# Fitting a minibinder to a Campylobacter methyltransferase

The binder covers a largely hydrophobic surface of a class I SAM-dependent methyltransferase from Campylobacter. Strands form the floor of this site, helices line one side, and charged residues sit around the edge.

Target sequence: MRGLDFGCGSGRQSVLMAEFGIEAYGVDISQKAIEISKQMAAYFDKKVNFSVYDGKKLEFPDEFFDFTACLGGVLNCIPKSELENIAKELQRITKTYICVFYVQEKIDKNGNIPNVGIEHFDCDIEKLFDKFKLIDKSLFHMRDNGLTTTSELLIFKNFLEK

Starting minibinder, 92 residues: FKFFFFFFSSSSSSSSPDKIKQLVSFYLHKKRLMKVFKEEFKGSSDEDKEKGKAFLAAVLIYPLFEVAEKTGMSEEEVEEILKEIREEVDDL

Computed backbone of the complex, before any changes:
Amino acid sequence: MRGLDFGCGSGRQSVLMAEFGIEAYGVDISQKAIEISKQMAAYFDKKVNFSVYDGKKLEFPDEFFDFTACLGGVLNCIPKSELENIAKELQRITKTYICVFYVQEKIDKNGNIPNVGIEHFDCDIEKLFDKFKLIDKSLFHMRDNGLTTTSELLIFKNFLEK
Amino acid sequence: FKFFFFFFSSSSSSSSPDKIKQLVSFYLHKKRLMKVFKEEFKGSSDEDKEKGKAFLAAVLIYPLFEVAEKTGMSEEEVEEILKEIREEVDDL
Repeated sequence: MRGLDFGCGSGRQSVLMAEFGIEAYGVDISQKAIEISKQMAAYFDKKVNFSVYDGKKLEFPDEFFDFTACLGGVLNCIPKSELENIAKELQRITKTYICVFYVQEKIDKNGNIPNVGIEHFDCDIEKLFDKFKLIDKSLFHMRDNGLTTTSELLIFKNFLEK
Repeated sequence: FKFFFFFFSSSSSSSSPDKIKQLVSFYLHKKRLMKVFKEEFKGSSDEDKEKGKAFLAAVLIYPLFEVAEKTGMSEEEVEEILKEIREEVDDL
């Protein structure tokens, strides 16, 4: 079974997927993050296929992965103008399941939205993955050092069979 | 699991009520996903079940590590919950 960790960062989720016997792949736009990810996989003696993603086309065949995961608020940091193409590519390469973790709200100790650069919180993730069916939606409320977040974890299944 | 201590270097902690709320939220999420995937597996082939079980484990691990980091869970607490997840997923 093949799984993609889209926006894998330092590779934590990718290595954990491999620990559970998944043929894990990780992609990230940051070459430095990919270098760190490879070192982490080597340290834990796990085989993970890491590659740098250029932000345009995912270099995988149609339905190559059984599932893909967009975790850690990766989509929050991708410019809105690019989200539709990325969602289209993720749906193309995924056979069965897509999992998305999306931060809906982030508030600092003073009640203000902290300076997050390019981070956005107002996208309709369900609409982006419209060729897959939403089968579960969970909300998570987290508090850490006065920072409060509300996030959704969405699970989508391909419409190929009803 | 030597992954746990490697990923958690912070001593950040929630108050006791916030820790309990986040843990309860995680267990309710786990219970709900087990039910969702039990329904998904009705009439599924063994191959499709194996794929779904691997995905379910991956989906549950992410919020567990988020809660563990935010609440300052011990390595032993996380390891016990990971064992529970593995056992419950295998039983589906």

Below, target residues are labelled as such, and all others belong to the binder. Binder helix 2 sets F55, V59 and Y62 against the floor around target F67, C99 and F101, while E66 and E69 form salt bridges with target R12. Helix 1 covers the region around target D136, F140 and I155. Helix 3 and the N-terminal loop touch the target's helices.

All structures and outcomes here are computed, so read them as plausible estimates rather than measurements. Each mutant is made from the best design so far, called the working design.

## Mutant 1

Benchmarked against the starting design, F1->L + F3->Y + F55->G + V67->T ranks far lower for predicted binding. The mutant cannot be placed reliably, leaving only the old contacts to interpret. F1 and F3 lie by target E19, V67 meets target M142, and F55 nestles among target F67, Y97, C99 and I155. Glycine removes that central ring and tends to destabilize helices, making it the likeliest cause.

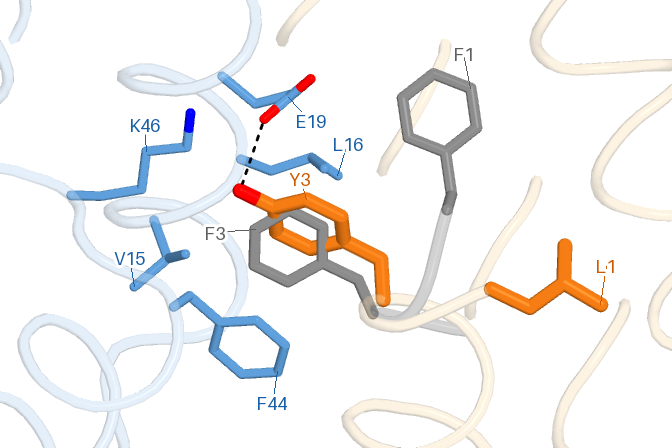
F3->Y and F1->L near target E19, F44 and K46, with old side chains gray, new ones orange and target residues blue. Each close-up shows one of several predicted models, with close polar atoms joined by dashes; the text goes by what most predictions agree on, which may be fewer bonds.

## Mutant 2

With R32->H + A58->T, the modelled interaction is reinforced. On helix 1, H32 trades arginine's salt bridge to target D136 for a hydrogen bond and packing. On helix 2, T58 keeps alanine's contacts with target Q13 and F67 and also reaches target M17, perhaps filling spare room. Either replacement could be responsible, and both enter the working design.

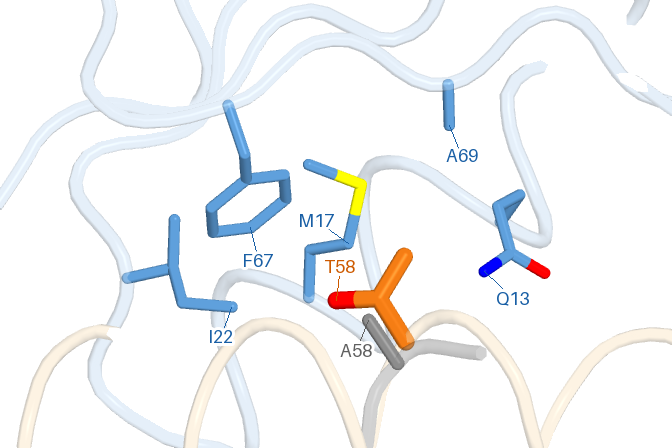
A58->T beside target Q13, M17 and F67.

## Mutant 3

As for F4->M + F7->Y + L82->M, the binder is expected to bind about as well as before. Loop positions 4 and 7 have no stable partners in the working design, and the new residues only graze target S138 to H141. On helix 3, M82 sits more closely against target F20, without evident benefit. The working design stays.

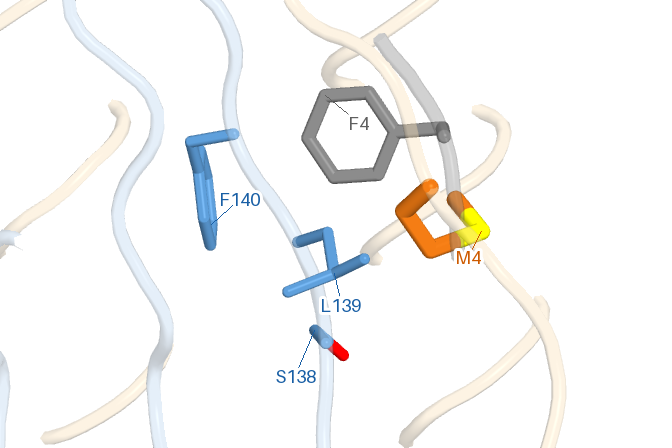
F4->M near target S138, L139 and F140.

## Mutant 4

Predicted affinity after E50->M + A54->E + V59->K + L82->Q stands far below that of the working design, and no dependable complex emerges. E50 and L82 are peripheral, but A54 rests on target M1 and I22, and V59 on target C99, L153 and I155. Burying charges at these two helix 2 positions probably costs too much, since they must shed water to enter nonpolar surroundings.

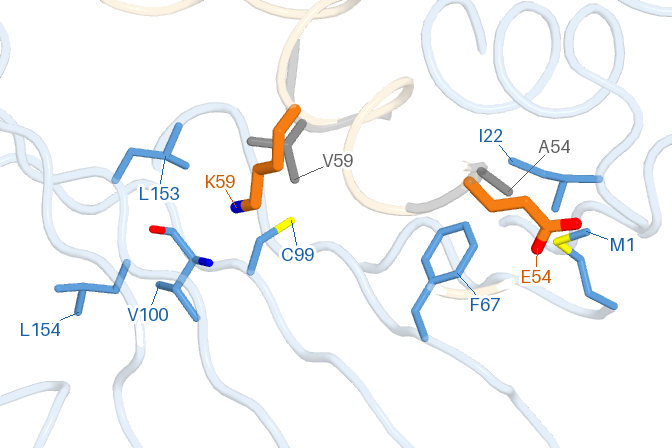
V59->K and A54->E, laid onto the earlier design's pose, with target M1, I22, C99 and L153.

## Mutant 5

Next comes S9->N + S10->G + E40->D + Y62->W, probably indistinguishable from the working design in predicted binding. Both loop positions remain free of the target. D40 preserves the salt bridge to target K157 and adds a hydrogen bond to target Y97. W62 still covers target L71, G72 and F101 but loses tyrosine's hydrogen bond to the target backbone, while V59 and P63 lose some packing. Gains and losses may cancel, and nothing is kept.

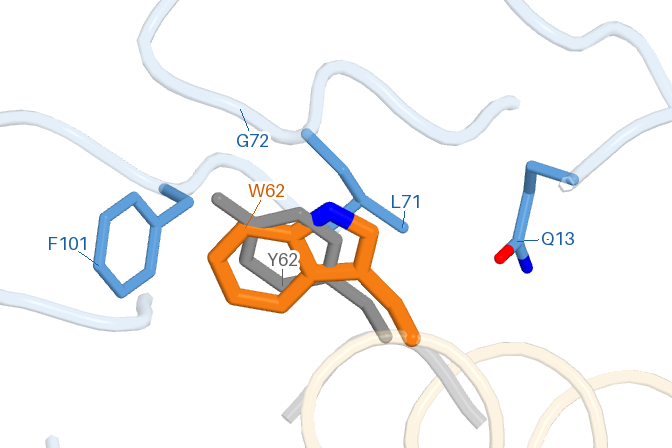
Y62->W against target L71, G72 and F101.

## Mutant 6

Compared with the working design, L33->I + E40->P + E50->L ranks far lower for computed binding. Its placement is uncertain. Beforehand, L33 touches target D136 and I155, E40 pairs with target K157, and E50 only brushes target M1. Proline lacks the amide hydrogen a helix uses, and isoleucine branches close to the backbone, so either might disturb helix 1.

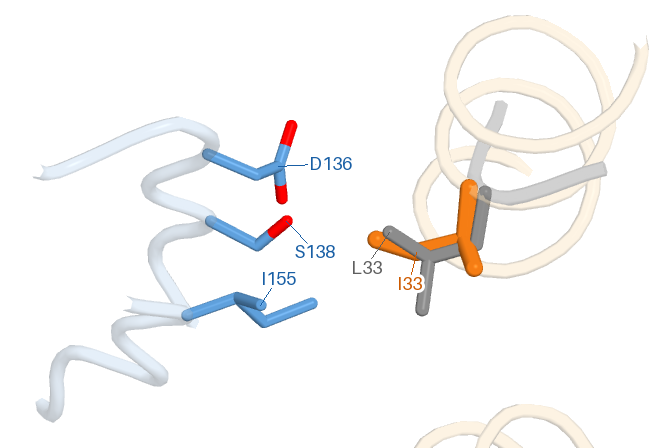
L33->I beside target D136, S138 and I155.

## Mutant 7

Due to S9->Y + F37->M + F55->R + K70->F, the predicted interaction is severely undermined, with no trustworthy pose left. S9 and K70 have little contact to lose, whereas F37 and F55 both lean on target Y97 and I155. Arginine would bring a charge into this hydrophobic cluster just as methionine removes its other binder ring, a plausible explanation.

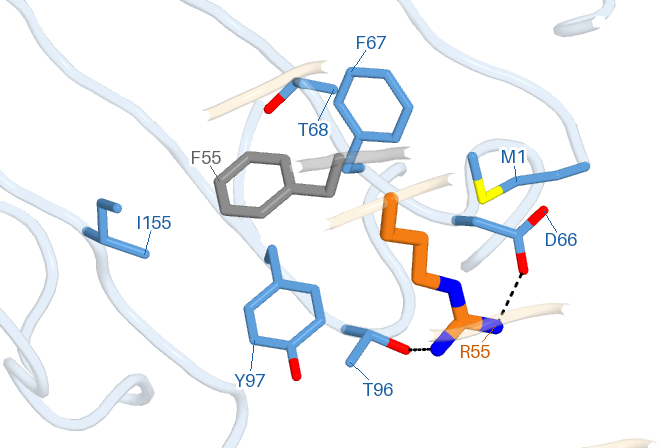
F55->R among target F67, Y97 and I155.

## Mutant 8

With D48->K + F55->D + A57->S + I61->F, the design ends up binding far worse in the prediction, which settles on no clear arrangement. D48 has no lasting contact, but aspartate at 55 would press a carboxylate onto the nonpolar floor. A57 and I61 both meet target F20, so added polarity or bulk there may also contribute.

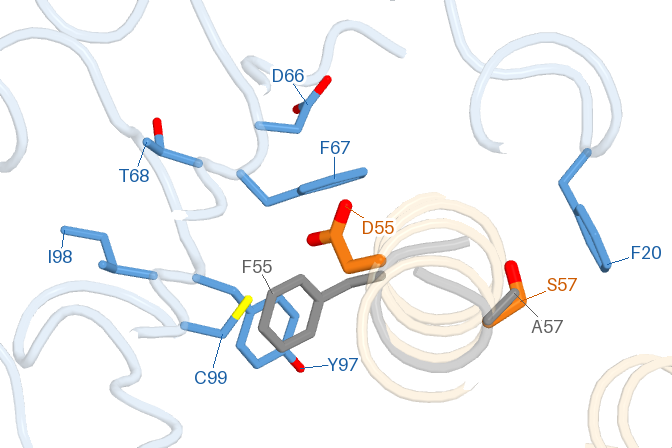
F55->D and A57->S, laid onto the earlier design's pose, with target F20, F67 and Y97.

## Mutant 9

Expected affinity after F6->I + L33->H + V59->Y falls far below the working design's, and the new contacts cannot be assigned. F6 has no steady partner, while L33 and V59 both touch target I155. Tyrosine may be too large for valine's space, and histidine may be too polar beside it.

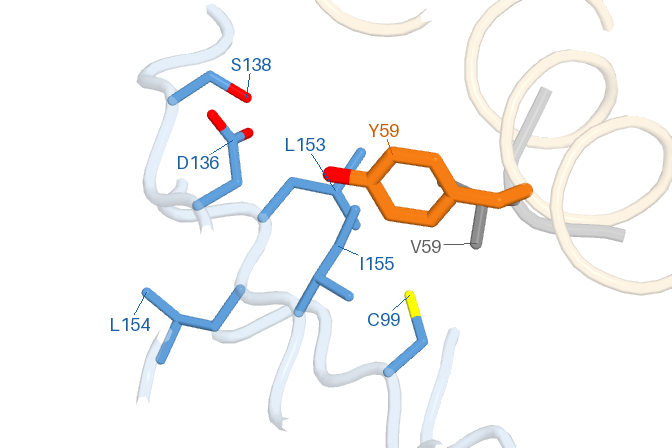
V59->Y near target C99, L153 and I155.

## Mutant 10

Next is F4->P + A57->L + K70->L, predicted to bind probably more tightly than the working design. P4 gives a previously unengaged loop position a seat on target V15, L16 and F44. L57 offers target F20 a larger nonpolar side chain, and L70 settles against target M142 and D144, which lysine only skims. Added hydrophobic contact plausibly outweighs H32's lost packing on target D136. All three are carried forward.

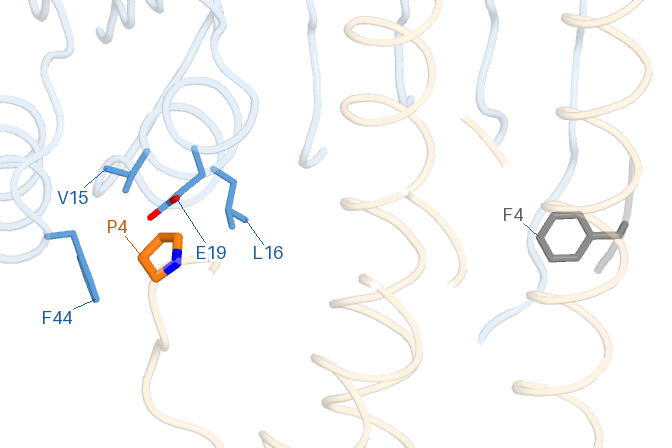
F4->P with target V15, L16 and F44, the old binder laid onto the new pose.

## Mutant 11

Set against the working design, Q22->R + F55->Y + R86->D ranks far lower for modelled binding and has no reliable pose. Tyrosine adds only a hydroxyl, but the pocket around target F67 and C99 may not accommodate it. The blame is uncertain, because Q22's hydrogen bond to the backbone of target R143 and R86's packing on target F20 are also at stake.

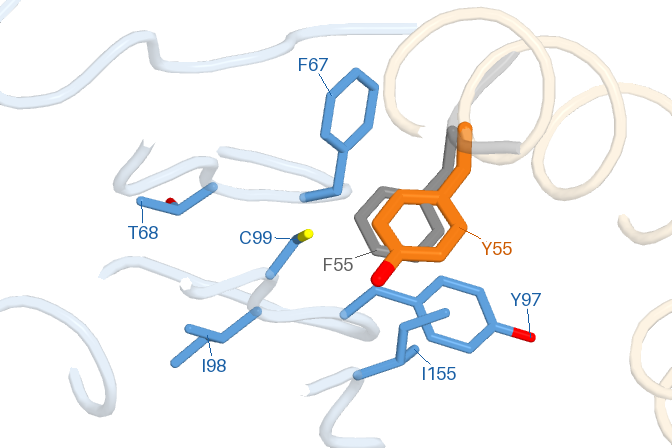
F55->Y among target F67, Y97, C99 and I155.

## Mutant 12

Through K2->V + F37->Y + V59->A + L70->M, the computed interaction is greatly weakened. Y37 loses phenylalanine's hold on target Y97 and I155, A59 scarcely reaches target C99 and L153, and the unchanged L33 also loses its packing. M70 retains leucine's partners, and position 2 gives up only a glancing contact. Poorer packing on the floor is therefore the likely problem.

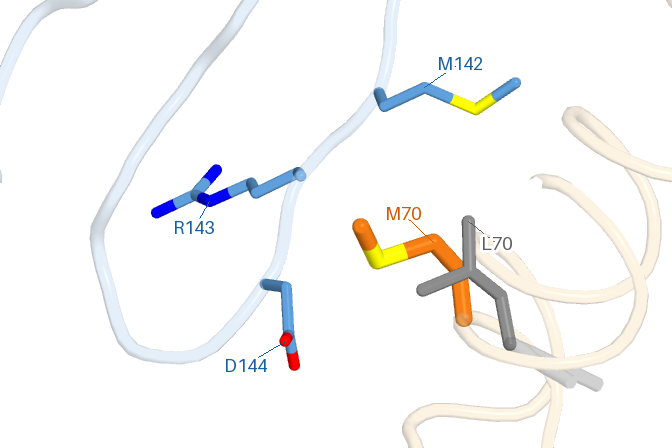
L70->M beside target M142, R143 and D144.

## Mutant 13

As for F3->Q + E40->G + K51->V + A54->G, predicted binding ends up about where it was. The salt bridges from E40 to target K157 and from K51 to target D66 vanish, but V51 packs against target D66 and Y97 and removes a positive charge near target K95. G54 makes only light contact, the pose shifts, and the loop loses contacts with target L16 and F44. Those bridges seem dispensable in this combination. The working design is unchanged.

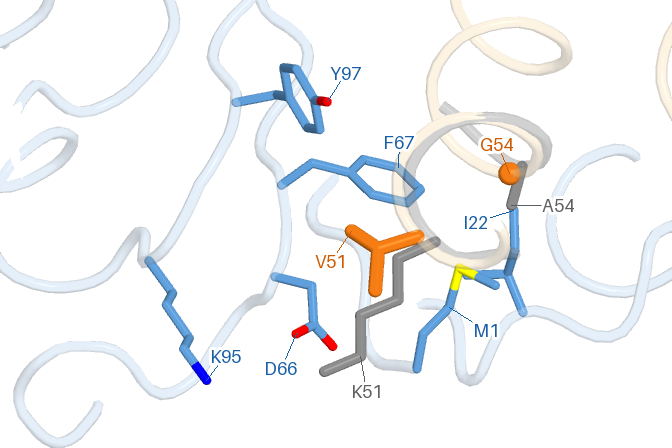
K51->V and A54->G near target M1, I22, D66 and Y97.

## Mutant 14

Computed affinity after F37->Y + E40->G + F55->Y stands far below that of the working design, without a credible bound structure. Glycine at 40 is tolerated in mutant 13, whereas each tyrosine has already appeared in a much poorer mutant. This suggests that the cluster around target Y97 and I155 disfavors added hydroxyls, although neither is tested alone.

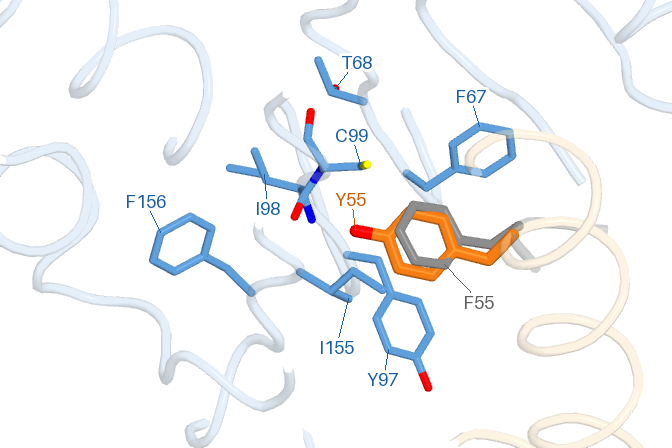
F55->Y with target F67, Y97, I98 and I155.

## Mutant 15

Now consider F41->Y + R86->H, probably far looser than the working design according to the prediction. Y41 loses a faint contact with target Y97, and H86 leaves target F20. Packing also disappears between E40 and target Y97, F55 and target I98, and L82 and target F20. Edge replacements may thus unsettle their neighbors, though these contacts only partly explain so large a drop.

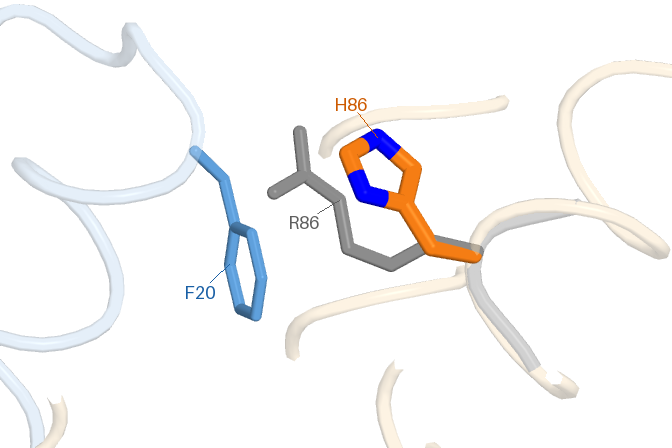
R86->H beside target F20.

## Mutant 16

Benchmarked against the working design, L33->F + K51->I + I61->A + E76->D ranks higher for predicted binding. F33 spreads across target S138, F140, L153 and I155, a strand surface that plausibly suits a broad ring. I51 gives up the salt bridge to target D66 but packs against it and target Y97, and avoids repulsion from target K95. A61 keeps target F20 while losing target L16, and D76 stays off the interface. F37 and V59 each lose some packing. All four replacements are kept, with their separate contributions unknown.

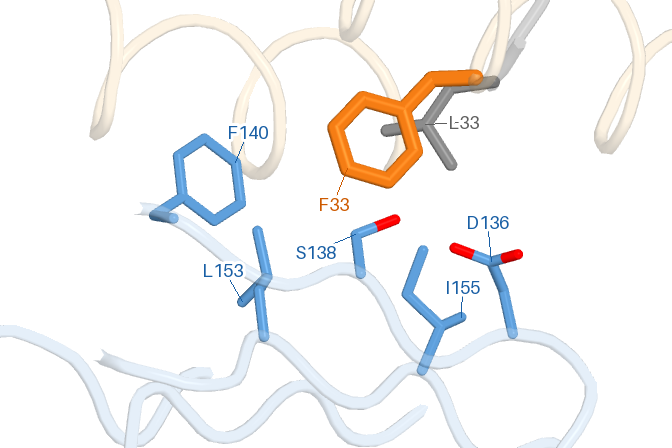
L33->F against target S138, F140, L153 and I155.

## Mutant 17

Due to K2->S + F5->I + F41->Y, the modelled interaction is undermined. The loop positions lose slight contacts with target F44. As in mutant 15, Y41 disengages from target Y97 and E40 loses its packing there, now with its hydrogen bond too. The repetition casts suspicion on the tyrosine without isolating it.

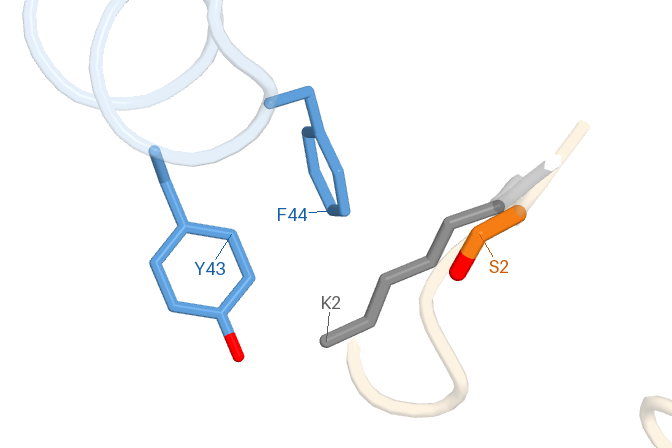
K2->S near target Y43 and F44.

## Mutant 18

With S12->L + H29->E + F33->N + L70->Y, the design is expected to end up binding worse. E29 and N33 form hydrogen bonds to target S138 and D136 respectively, but both leave target F140, and N33 also abandons target L153 and I155. Y70 keeps the same partners, and L12 finds none. The polar contacts, including a new salt bridge from D18 to target R143, apparently cannot repay the lost packing.

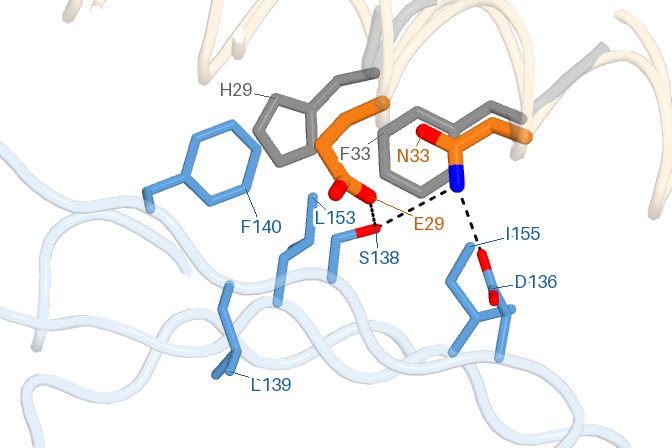
F33->N and H29->E near target D136, S138 and F140.

## The final design

The best design overall is mutant 16, which carries F4->P + R32->H + L33->F + K51->I + A57->L + A58->T + I61->A + K70->L + E76->D. It ranks far above the start for predicted binding, and its interface is modelled with confidence.

Final sequence: FKFPFFFFSSSSSSSSPDKIKQLVSFYLHKKHFMKVFKEEFKGSSDEDKEIGKAFLLTVLAYPLFEVAELTGMSEDEVEEILKEIREEVDDL

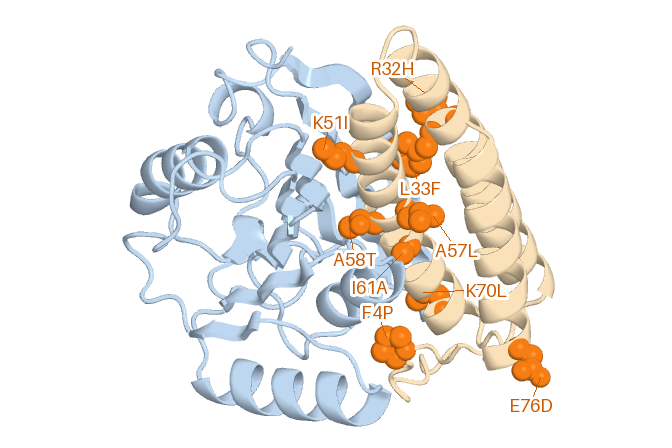
The whole final complex, with the target pale blue, the binder pale orange and side chains that differ from the start as orange spheres.

## What this target wants

Because replacements always arrive in groups, preferences at single positions are inferences. The predictions favor a closely fitted nonpolar center on the target's strands: phenylalanine at binder positions 33, 37 and 55, valine at 59, and an aromatic at 62, where tryptophan appears tolerated in place of tyrosine.

Around that center, they favor compact residues at 54 and 58, proline at 4, and aliphatic side chains at 51, 57 and 70. Polar contacts sit at the rim, where H32 meets target D136, E40 meets target K157, and E66 and E69 meet target R12. E40 appears replaceable, while the last two are never varied.

The predictions disfavor charges at 54, 55 or 59, a much larger or smaller residue at 59, polar residues at 33, and proline at 40 within helix 1. They also favor keeping R86 against target F20. Even conservative replacements deserve caution: every mutant with tyrosine in place of phenylalanine at 37, 41 or 55 is predicted to bind worse.